# Antibody Fv variants against a peptidase YpeB-like protein

The target was a peptidase YpeB-like protein from Micromonosporaceae.

Target sequence: MTDAELIAIARARAAELGRTSLSDAEVEVLGPEAEVLLRDPRYARGGGLLVIIETATGTVLRVIPQL

Starting Fv, numbered sequentially along each chain: VH: EVQLVESGGGLVQPGGSLRLSCAASGFTLSRFIMNWVRQAPGKGLEWVGEILSKSQGGTTHYAESVKGRFTISRDDSKNSLYLQMNSLKTEDTAVYYCAREPTFVFRRELGNRYEMPWGQGTTVTVSS VL: DIVMTQTPLSLSVTPGQPASISCKSSQSLVNDVGNTHLNWVLQKPGQSPQRLIYEVSNRDSGVPDRFSGSGSGTDFTLKISRVEAEDVGVYYCMQSFSEVTFGQGTKLEIK

Here is the predicted structure of the unmutated complex.
Amino acid sequence: MTDAELIAIARARAAELGRTSLSDAEVEVLGPEAEVLLRDPRYARGGGLLVIIETATGTVLRVIPQL
Amino acid sequence: EVQLVESGGGLVQPGGSLRLSCAASGFTLSRFIMNWVRQAPGKGLEWVGEILSKSQGGTTHYAESVKGRFTISRDDSKNSLYLQMNSLKTEDTAVYYCAREPTFVFRRELGNRYEMPWGQGTTVTVSS
Amino acid sequence: DIVMTQTPLSLSVTPGQPASISCKSSQSLVNDVGNTHLNWVLQKPGQSPQRLIYEVSNRDSGVPDRFSGSGSGTDFTLKISRVEAEDVGVYYCMQSFSEVTFGQGTKLEIK
Repeated sequence: MTDAELIAIARARAAELGRTSLSDAEVEVLGPEAEVLLRDPRYARGGGLLVIIETATGTVLRVIPQL
Repeated sequence: EVQLVESGGGLVQPGGSLRLSCAASGFTLSRFIMNWVRQAPGKGLEWVGEILSKSQGGTTHYAESVKGRFTISRDDSKNSLYLQMNSLKTEDTAVYYCAREPTFVFRRELGNRYEMPWGQGTTVTVSS
Repeated sequence: DIVMTQTPLSLSVTPGQPASISCKSSQSLVNDVGNTHLNWVLQKPGQSPQRLIYEVSNRDSGVPDRFSGSGSGTDFTLKISRVEAEDVGVYYCMQSFSEVTFGQGTKLEIK
């Protein structure tokens, strides 16, 4: 599963949560799981999401909001 | 253990220069927004400036009172933050703290994201 | 710059009694997604500052539950339900919405 596919999955989940401004993304793949860190580039602080994805299936395992 | 240790404070004459260091351990400094905060004798806390994370471009911002005189930088290989202070004034006399801002990070640093560690401070005295 | 205004600037409290500190910001601290970037910091005598509360009402690890934060938008309150001797120090509200600014501080003393 490519970084672009992982980002798309994470952004689709963010959109389900009403979060459509998280245009910056970073990806880290750790074996069977990938982490997609989504940020709003307008703000240095707050509002981000970390999306944990199972790389084999594209299933979102967890969403961790920034406080 | 997350730790910040400031050093480099001392006595300096007005118009002089001084470089403060902040050594970080237990976390990757470049993944966080870092702040310098100072406290003049008997006074409250005053923000001095910040450096954004490496992924945010490492951009710096400064309080108006120090803009043009102070420079914040980072050395990733030493996991260290710096404050270069030029054209010092007696009003710059203070204890200087470095502090890590809670910054959004990957899961391996998740236990750190809610914490806001401060260093012990280093004293700068600007006096004739 | 966002100005943070604290009241009172000094507070003398009998042990076991409540304390309340107010903080007002010059503009809203709420971002587009509803996060409110208001923090409370304590500096005990002879110590470095330490955060007590983040995002209005969340206690940092190890902070006793007698500390509580509340508020919205621009008006915030820190309450201590029963003041103890170890609570002495200077309390600052701190915004991190746009850069960082601190209130003037509220010195809490035991009388």

All structures and outcomes here were computed, and none was measured in an experiment.

## 1. Heavy-chain Ser55Lys

Lysine replaced Ser55 of CDR-H2, which hydrogen-bonded to target Arg39. With Ser55Lys, the Fv was predicted to end up binding about as well as before. The lysine rested against target Glu26 instead, perhaps trading one modest contact for another. The starting design remained the reference.

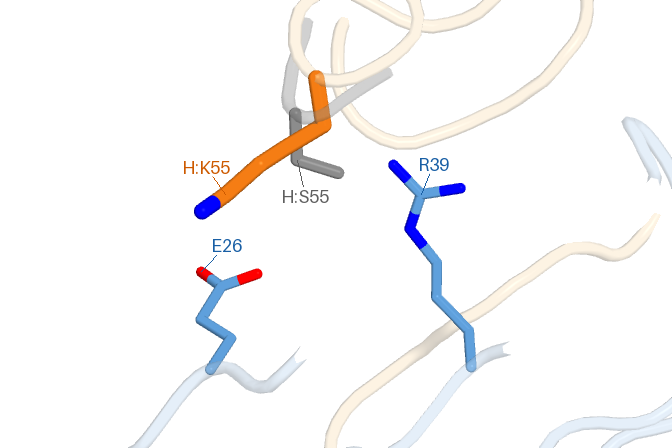
Heavy-chain Ser55Lys, with the old side chain gray, the new one orange, and target Glu26 and Arg39 blue. In every panel, a dashed line is a polar contact in that particular model; the text follows the consensus of the predictions, so the two can differ.

## 2. Heavy-chain Phe104Gln

This step put glutamine in place of CDR-H3 Phe104, which lay against target Leu37, Gly48, Leu49, Leu50, Pro65 and Gln66. The predicted verdict was an equivalent binder, and the reference stood. Glutamine touched target Leu37, Arg39 and Gln66 and hydrogen-bonded to the Gly46 backbone, suggesting that the site did not require a ring.

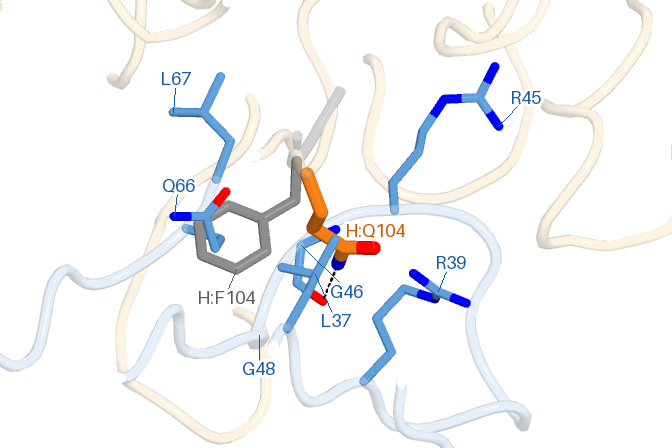
Heavy-chain Phe104Gln among target residues including Leu37, Arg39, Gly46 and Gln66.

## 3. Heavy-chain Leu110Gly

The mutation removed the side chain of CDR-H3 Leu110, which touched target Ile64. In this mutant, modelled binding was preserved. Glycine made no lasting target contact, so the hydrophobic pairing had probably contributed little. The reference was unchanged.

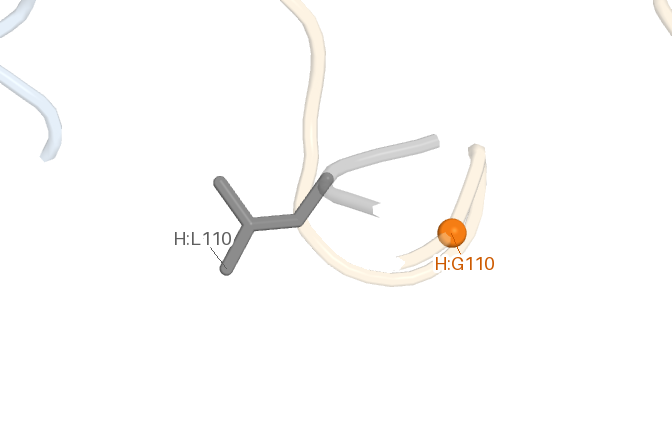
Heavy-chain Leu110Gly, with the old binder laid onto the new pose and no target residue near enough to draw.

## 4. Heavy-chain Phe106Val

Valine replaced CDR-H3 Phe106, whose ring covered target strand residues Glu26, Val27, Glu28, Glu35 and Leu37. Phe106Val yielded a binder predicted to match the reference and was not kept.

Valine had no steady partner, and the loop's contacts shifted. Heavy-chain Arg107 lost its salt bridge to target Glu33, while heavy-chain Glu109 and Arg113 formed new ones with target Arg62 and Glu35, respectively. These may have offset the missing ring.

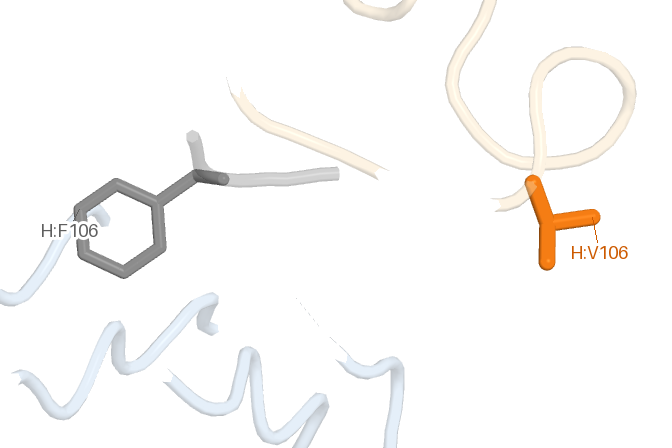
Heavy-chain Phe106Val, with the old binder superimposed on the new pose and no target residue within drawing range.

## 5. Heavy-chain Leu52Phe

Leu52 of CDR-H2, which sat against target Ala44, became phenylalanine. The takeaway was that predicted binding deteriorated, so leucine stayed. The complex could not be modelled with confidence, leaving crowding by the larger ring as only a guess at the cause.

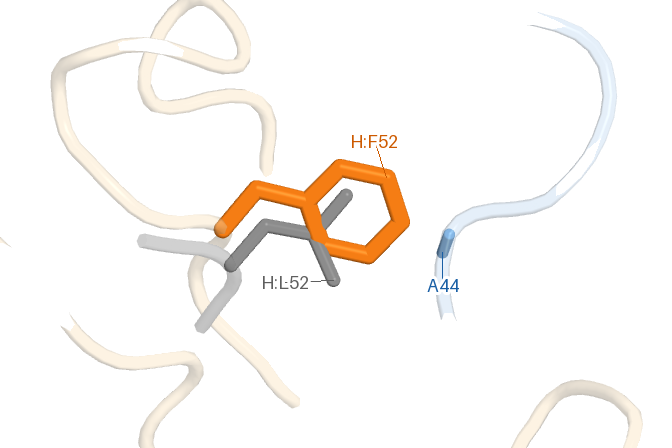
Heavy-chain Leu52Phe with target Ala44.

## 6. Heavy-chain Phe104Gly

Glycine replaced Phe104, removing the ring from the largely hydrophobic patch around target Leu37, Leu50 and Pro65. The computed interaction was essentially unaffected, and the reference stood. Glycine formed a backbone-to-backbone hydrogen bond with target Leu67. As in step 2, the ring appeared dispensable despite its broad contact.

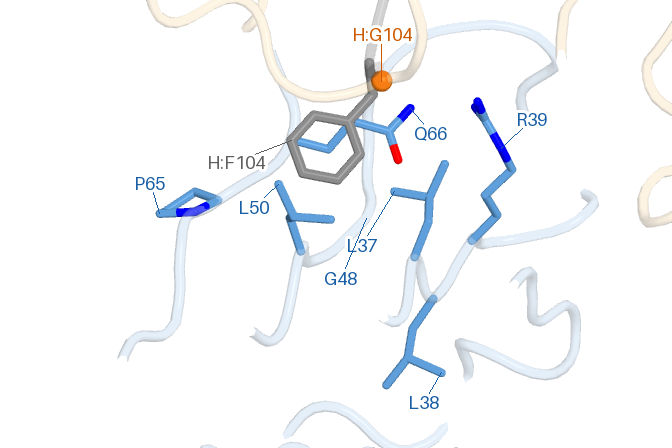
Heavy-chain Phe104Gly with target residues including Leu37, Gly48, Leu50, Pro65 and Gln66.

## 7. Light-chain Val33Tyr

Tyrosine replaced CDR-L1 Val33, which touched target Arg19. With Val33Tyr, the Fv was predicted to end up binding far better, and this variant became the reference.

The tyrosine lay against target Arg19, Leu22, Asp40, Tyr43 and Gly47 and hydrogen-bonded to Asp40. Neighbouring light-chain Asp32 gained a backbone hydrogen bond to target Tyr43. The ring probably filled space between target loops that valine could not reach, while its hydroxyl suited the aspartate.

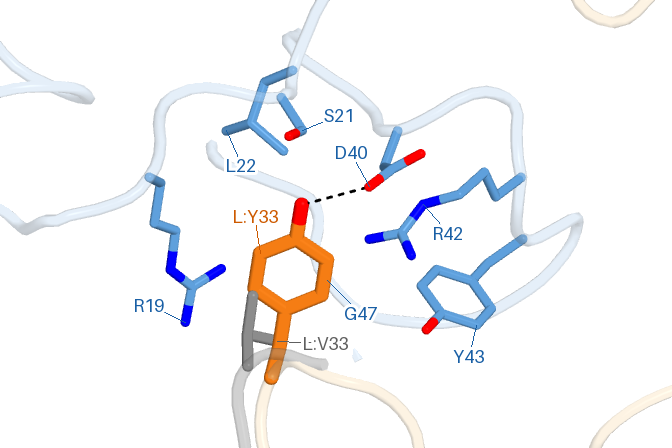
Light-chain Val33Tyr among target residues including Arg19, Leu22, Asp40, Tyr43 and Gly47.

## 8. Heavy-chain Val105Pro

Proline replaced CDR-H3 Val105, whose backbone hydrogen-bonded to target Gln66. The predicted verdict was an impaired binder, and the mutation was dropped. Proline only grazed target Leu50, the hydrogen bond disappeared, and light-chain Tyr54 and Glu55 lost contact with target Leu67. Lacking an amide hydrogen and restricting the backbone, proline probably disturbed the fit along the target's last strand.

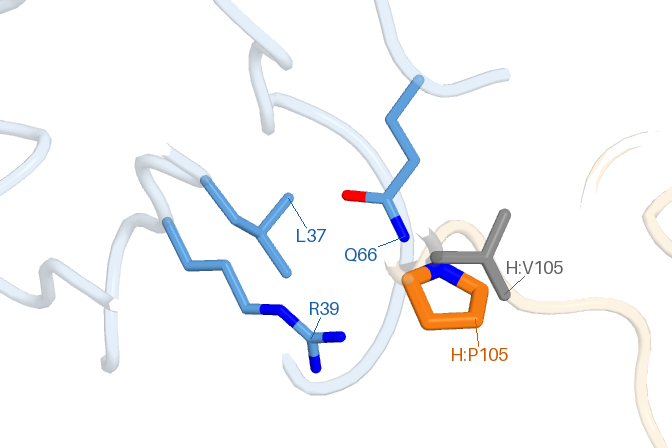
Heavy-chain Val105Pro with target Leu37, Arg39 and Gln66.

## 9. Light-chain Tyr54Phe

Framework residue Tyr54, which leaned on target Leu67, became phenylalanine. The mutant's predicted binding was preserved, and the reference did not change. Phenylalanine kept the same contact, suggesting that the hydroxyl added little.

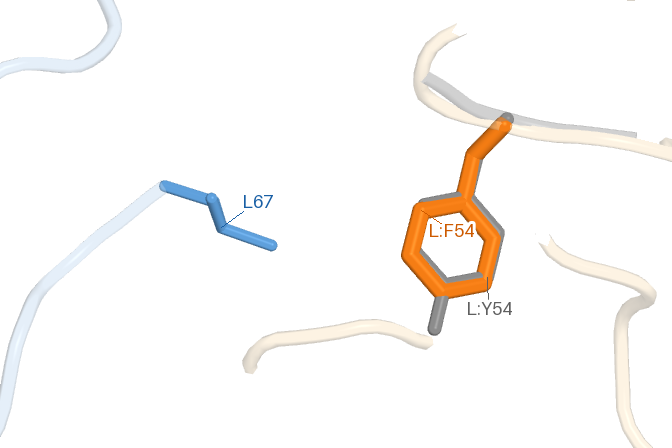
Light-chain Tyr54Phe beside target Leu67.

## 10. Heavy-chain Pro102Lys

Lysine replaced CDR-H3 Pro102, which had no persistent target contact. Pro102Lys yielded a binder predicted to be tighter and was carried into the reference.

Lysine lay against target Leu67 and hydrogen-bonded to its backbone, while light-chain Tyr54 and Glu55 lost touch with that residue. Leu67 ended the modelled target chain, so a positive charge may have suited its terminal carboxylate. Relieving proline's constraint on the loop could also have helped.

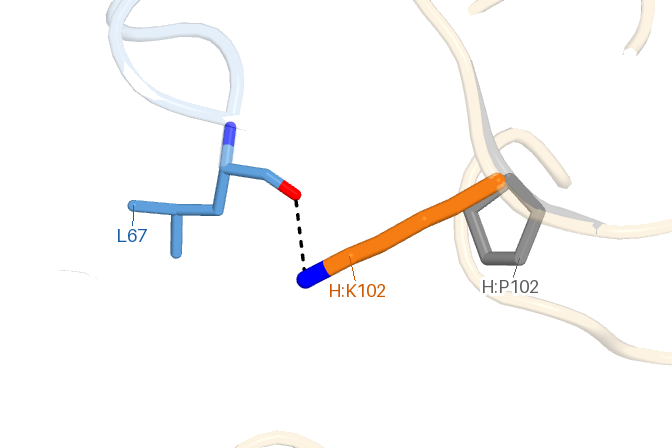
Heavy-chain Pro102Lys beside target Leu67.

## 11. Heavy-chain Phe106Leu

Leucine replaced Phe106, which now covered target Glu26, Val27, Glu28, Glu35, Leu37 and Leu50. The takeaway was that predicted binding held steady, and the reference stood. Leucine only brushed target Glu28, Glu35 and Leu50, and target Leu67 passed from heavy-chain Lys102 back to light-chain Tyr54 and Glu55. As with valine, a smaller nonpolar side chain seemed acceptable.

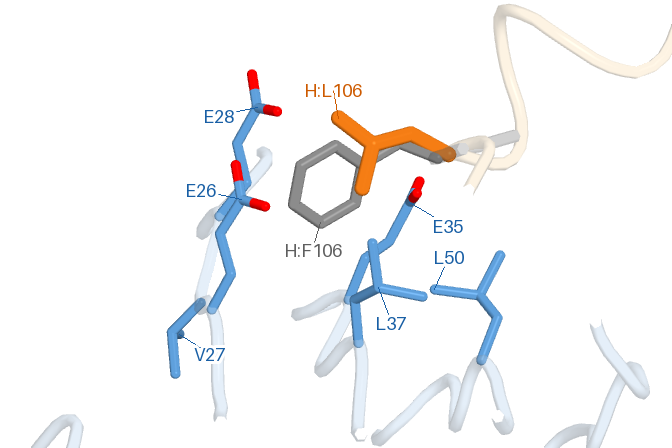
Heavy-chain Phe106Leu with target Glu26, Val27, Glu28, Glu35, Leu37 and Leu50.

## 12. Heavy-chain Phe106Tyr

This step added a hydroxyl to Phe106, on the same target patch of glutamates and aliphatic residues. The modelled interaction suffered, so phenylalanine stayed. Tyrosine still touched target Glu26, Glu28, Glu35 and Leu37, but lost Val27 and Leu50. Its hydroxyl found no hydrogen bond on the target and may have pulled the ring off those nonpolar partners.

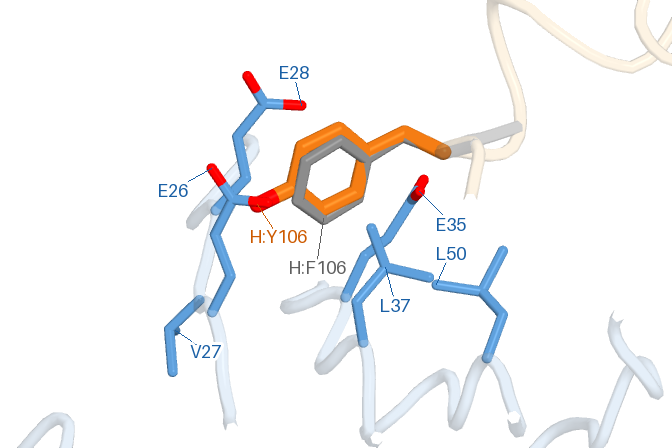
Heavy-chain Phe106Tyr with target Glu26, Val27, Glu28, Glu35, Leu37 and Leu50.

## 13. Light-chain His37Tyr

Tyrosine replaced CDR-L1 His37, which rested against target Arg45. With His37Tyr, the Fv was expected to bind about as well as before, and the mutation was not kept. Tyrosine retained that contact and hydrogen-bonded to the target Gly46 backbone, while heavy-chain Arg113 shifted from target Pro65 to Gln66 and Leu67. The new bonds may merely have replaced bonds to water.

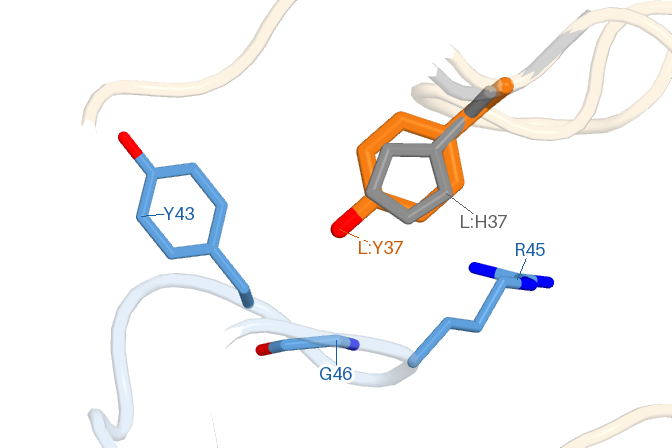
Light-chain His37Tyr with target Tyr43, Arg45 and Gly46.

## 14. Heavy-chain Arg113Tyr

Arg113 of CDR-H3, which hydrogen-bonded to the target Pro65 backbone, became tyrosine. The computed verdict was an equivalent binder, leaving the reference in place. Tyrosine only skimmed target Pro65, Gln66 and Leu67, so the arginine's bond was probably not essential.

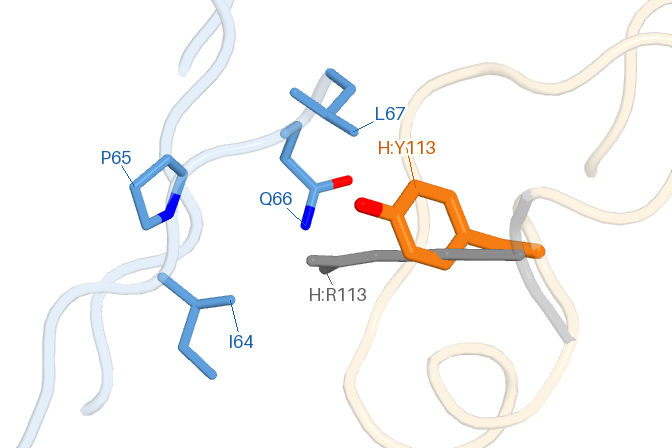
Heavy-chain Arg113Tyr with target Ile64, Pro65, Gln66 and Leu67.

## 15. Light-chain Ser98Lys

Lysine replaced CDR-L3 Ser98, which made glancing contact with target Arg45. Predicted binding was enhanced in this mutant, which became the reference. The lysine likewise only grazed Arg45, while heavy-chain Lys102 lost its hold on target Leu67 and heavy-chain Leu110 left target Ile64. The contacts did not explain the gain.

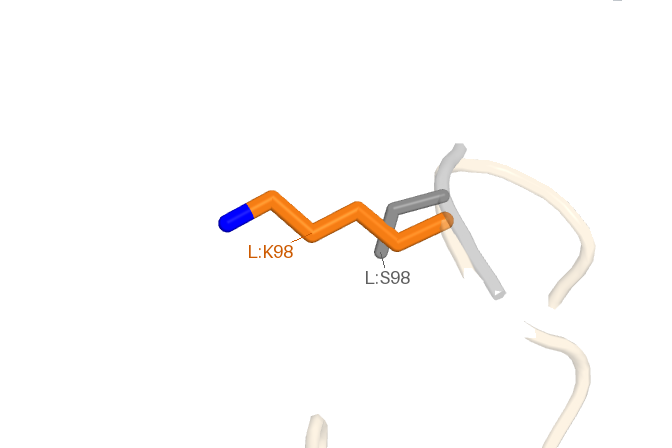
Light-chain Ser98Lys, with no target residue close enough to draw.

## 16. Heavy-chain Tyr114Val

Valine replaced CDR-H3 Tyr114, which touched target Leu67 and hydrogen-bonded to its backbone. Tyr114Val yielded a binder computed to be equivalent to the reference and was not kept. Valine made no stable target contact, suggesting that this hold on the chain's end was dispensable.

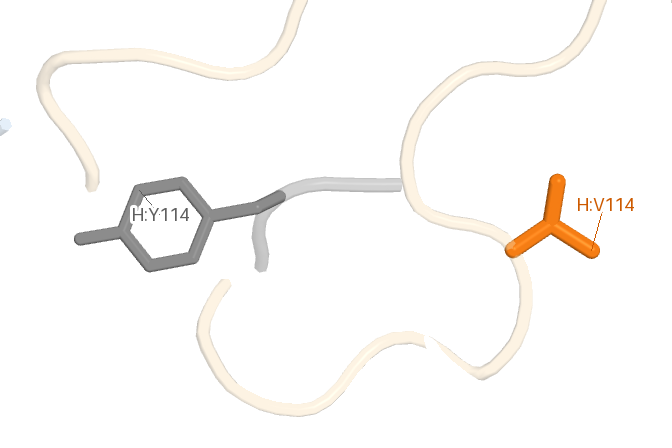
Heavy-chain Tyr114Val, with the old binder overlaid on the new pose and no target residue near enough to show.

## 17. Heavy-chain Phe106His

Histidine replaced Phe106 over target Glu26, Val27, Glu28, Glu35, Leu37 and Leu50. The takeaway was that predicted binding deteriorated sharply, and the reference stood.

Histidine hydrogen-bonded to target Glu35 but packed only against Leu37. Heavy-chain Arg31 lost its salt bridge to target Glu26, and heavy-chain Arg107 its backbone hydrogen bond to target Glu35. Since valine and leucine were tolerated and tyrosine was not, polarity was a likelier cause than size.

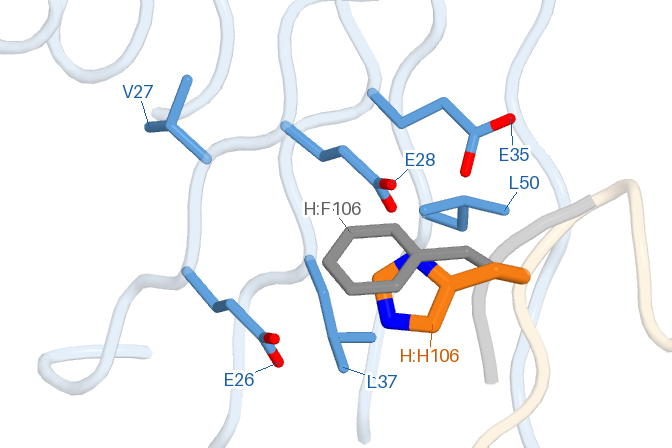
Heavy-chain Phe106His with target Glu26, Val27, Glu28, Glu35, Leu37 and Leu50.

## Final design

The best design came from step 15 and carried heavy-chain Pro102Lys and light-chain Val33Tyr/Ser98Lys. It was predicted to bind far better than the start, with a confidently modelled interface.

Final sequence: VH: EVQLVESGGGLVQPGGSLRLSCAASGFTLSRFIMNWVRQAPGKGLEWVGEILSKSQGGTTHYAESVKGRFTISRDDSKNSLYLQMNSLKTEDTAVYYCAREKTFVFRRELGNRYEMPWGQGTTVTVSS VL: DIVMTQTPLSLSVTPGQPASISCKSSQSLVNDYGNTHLNWVLQKPGQSPQRLIYEVSNRDSGVPDRFSGSGSGTDFTLKISRVEAEDVGVYYCMQSFKEVTFGQGTKLEIK

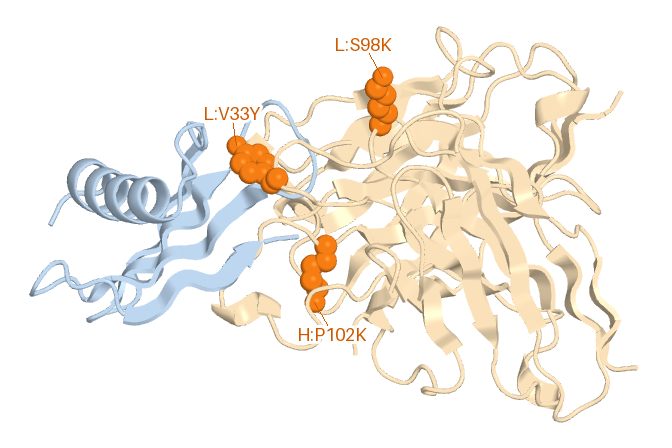
The final complex, with the target pale blue, the binder pale orange and the side chains that differ from the start as orange spheres.

## What the predictions favored

The predictions most strongly favored tyrosine at light-chain 33, reaching among the target's loops and bonding to its Asp40. They also favored lysine at heavy-chain 102 and light-chain 98, although neither held a firm target contact in the final model. Heavy-chain 106 needed a nonpolar side chain despite the nearby target glutamates.

In the final model, heavy-chain Glu50 and Glu101 paired with target Arg45, and light-chain Asp32 with target Arg42. Heavy-chain Arg31, Arg107 and Arg108 met the glutamates on the target's strands. These charges looked worth keeping, though no step varied them. Heavy-chain 55, 104, 110, 113 and 114 and light-chain 37 and 54 tolerated the single mutations tried.

The predictions argued against tyrosine and especially histidine at heavy-chain 106, proline at heavy-chain 105, where the backbone bonded to target Gln66, and, on less certain structural grounds, phenylalanine in place of heavy-chain Leu52.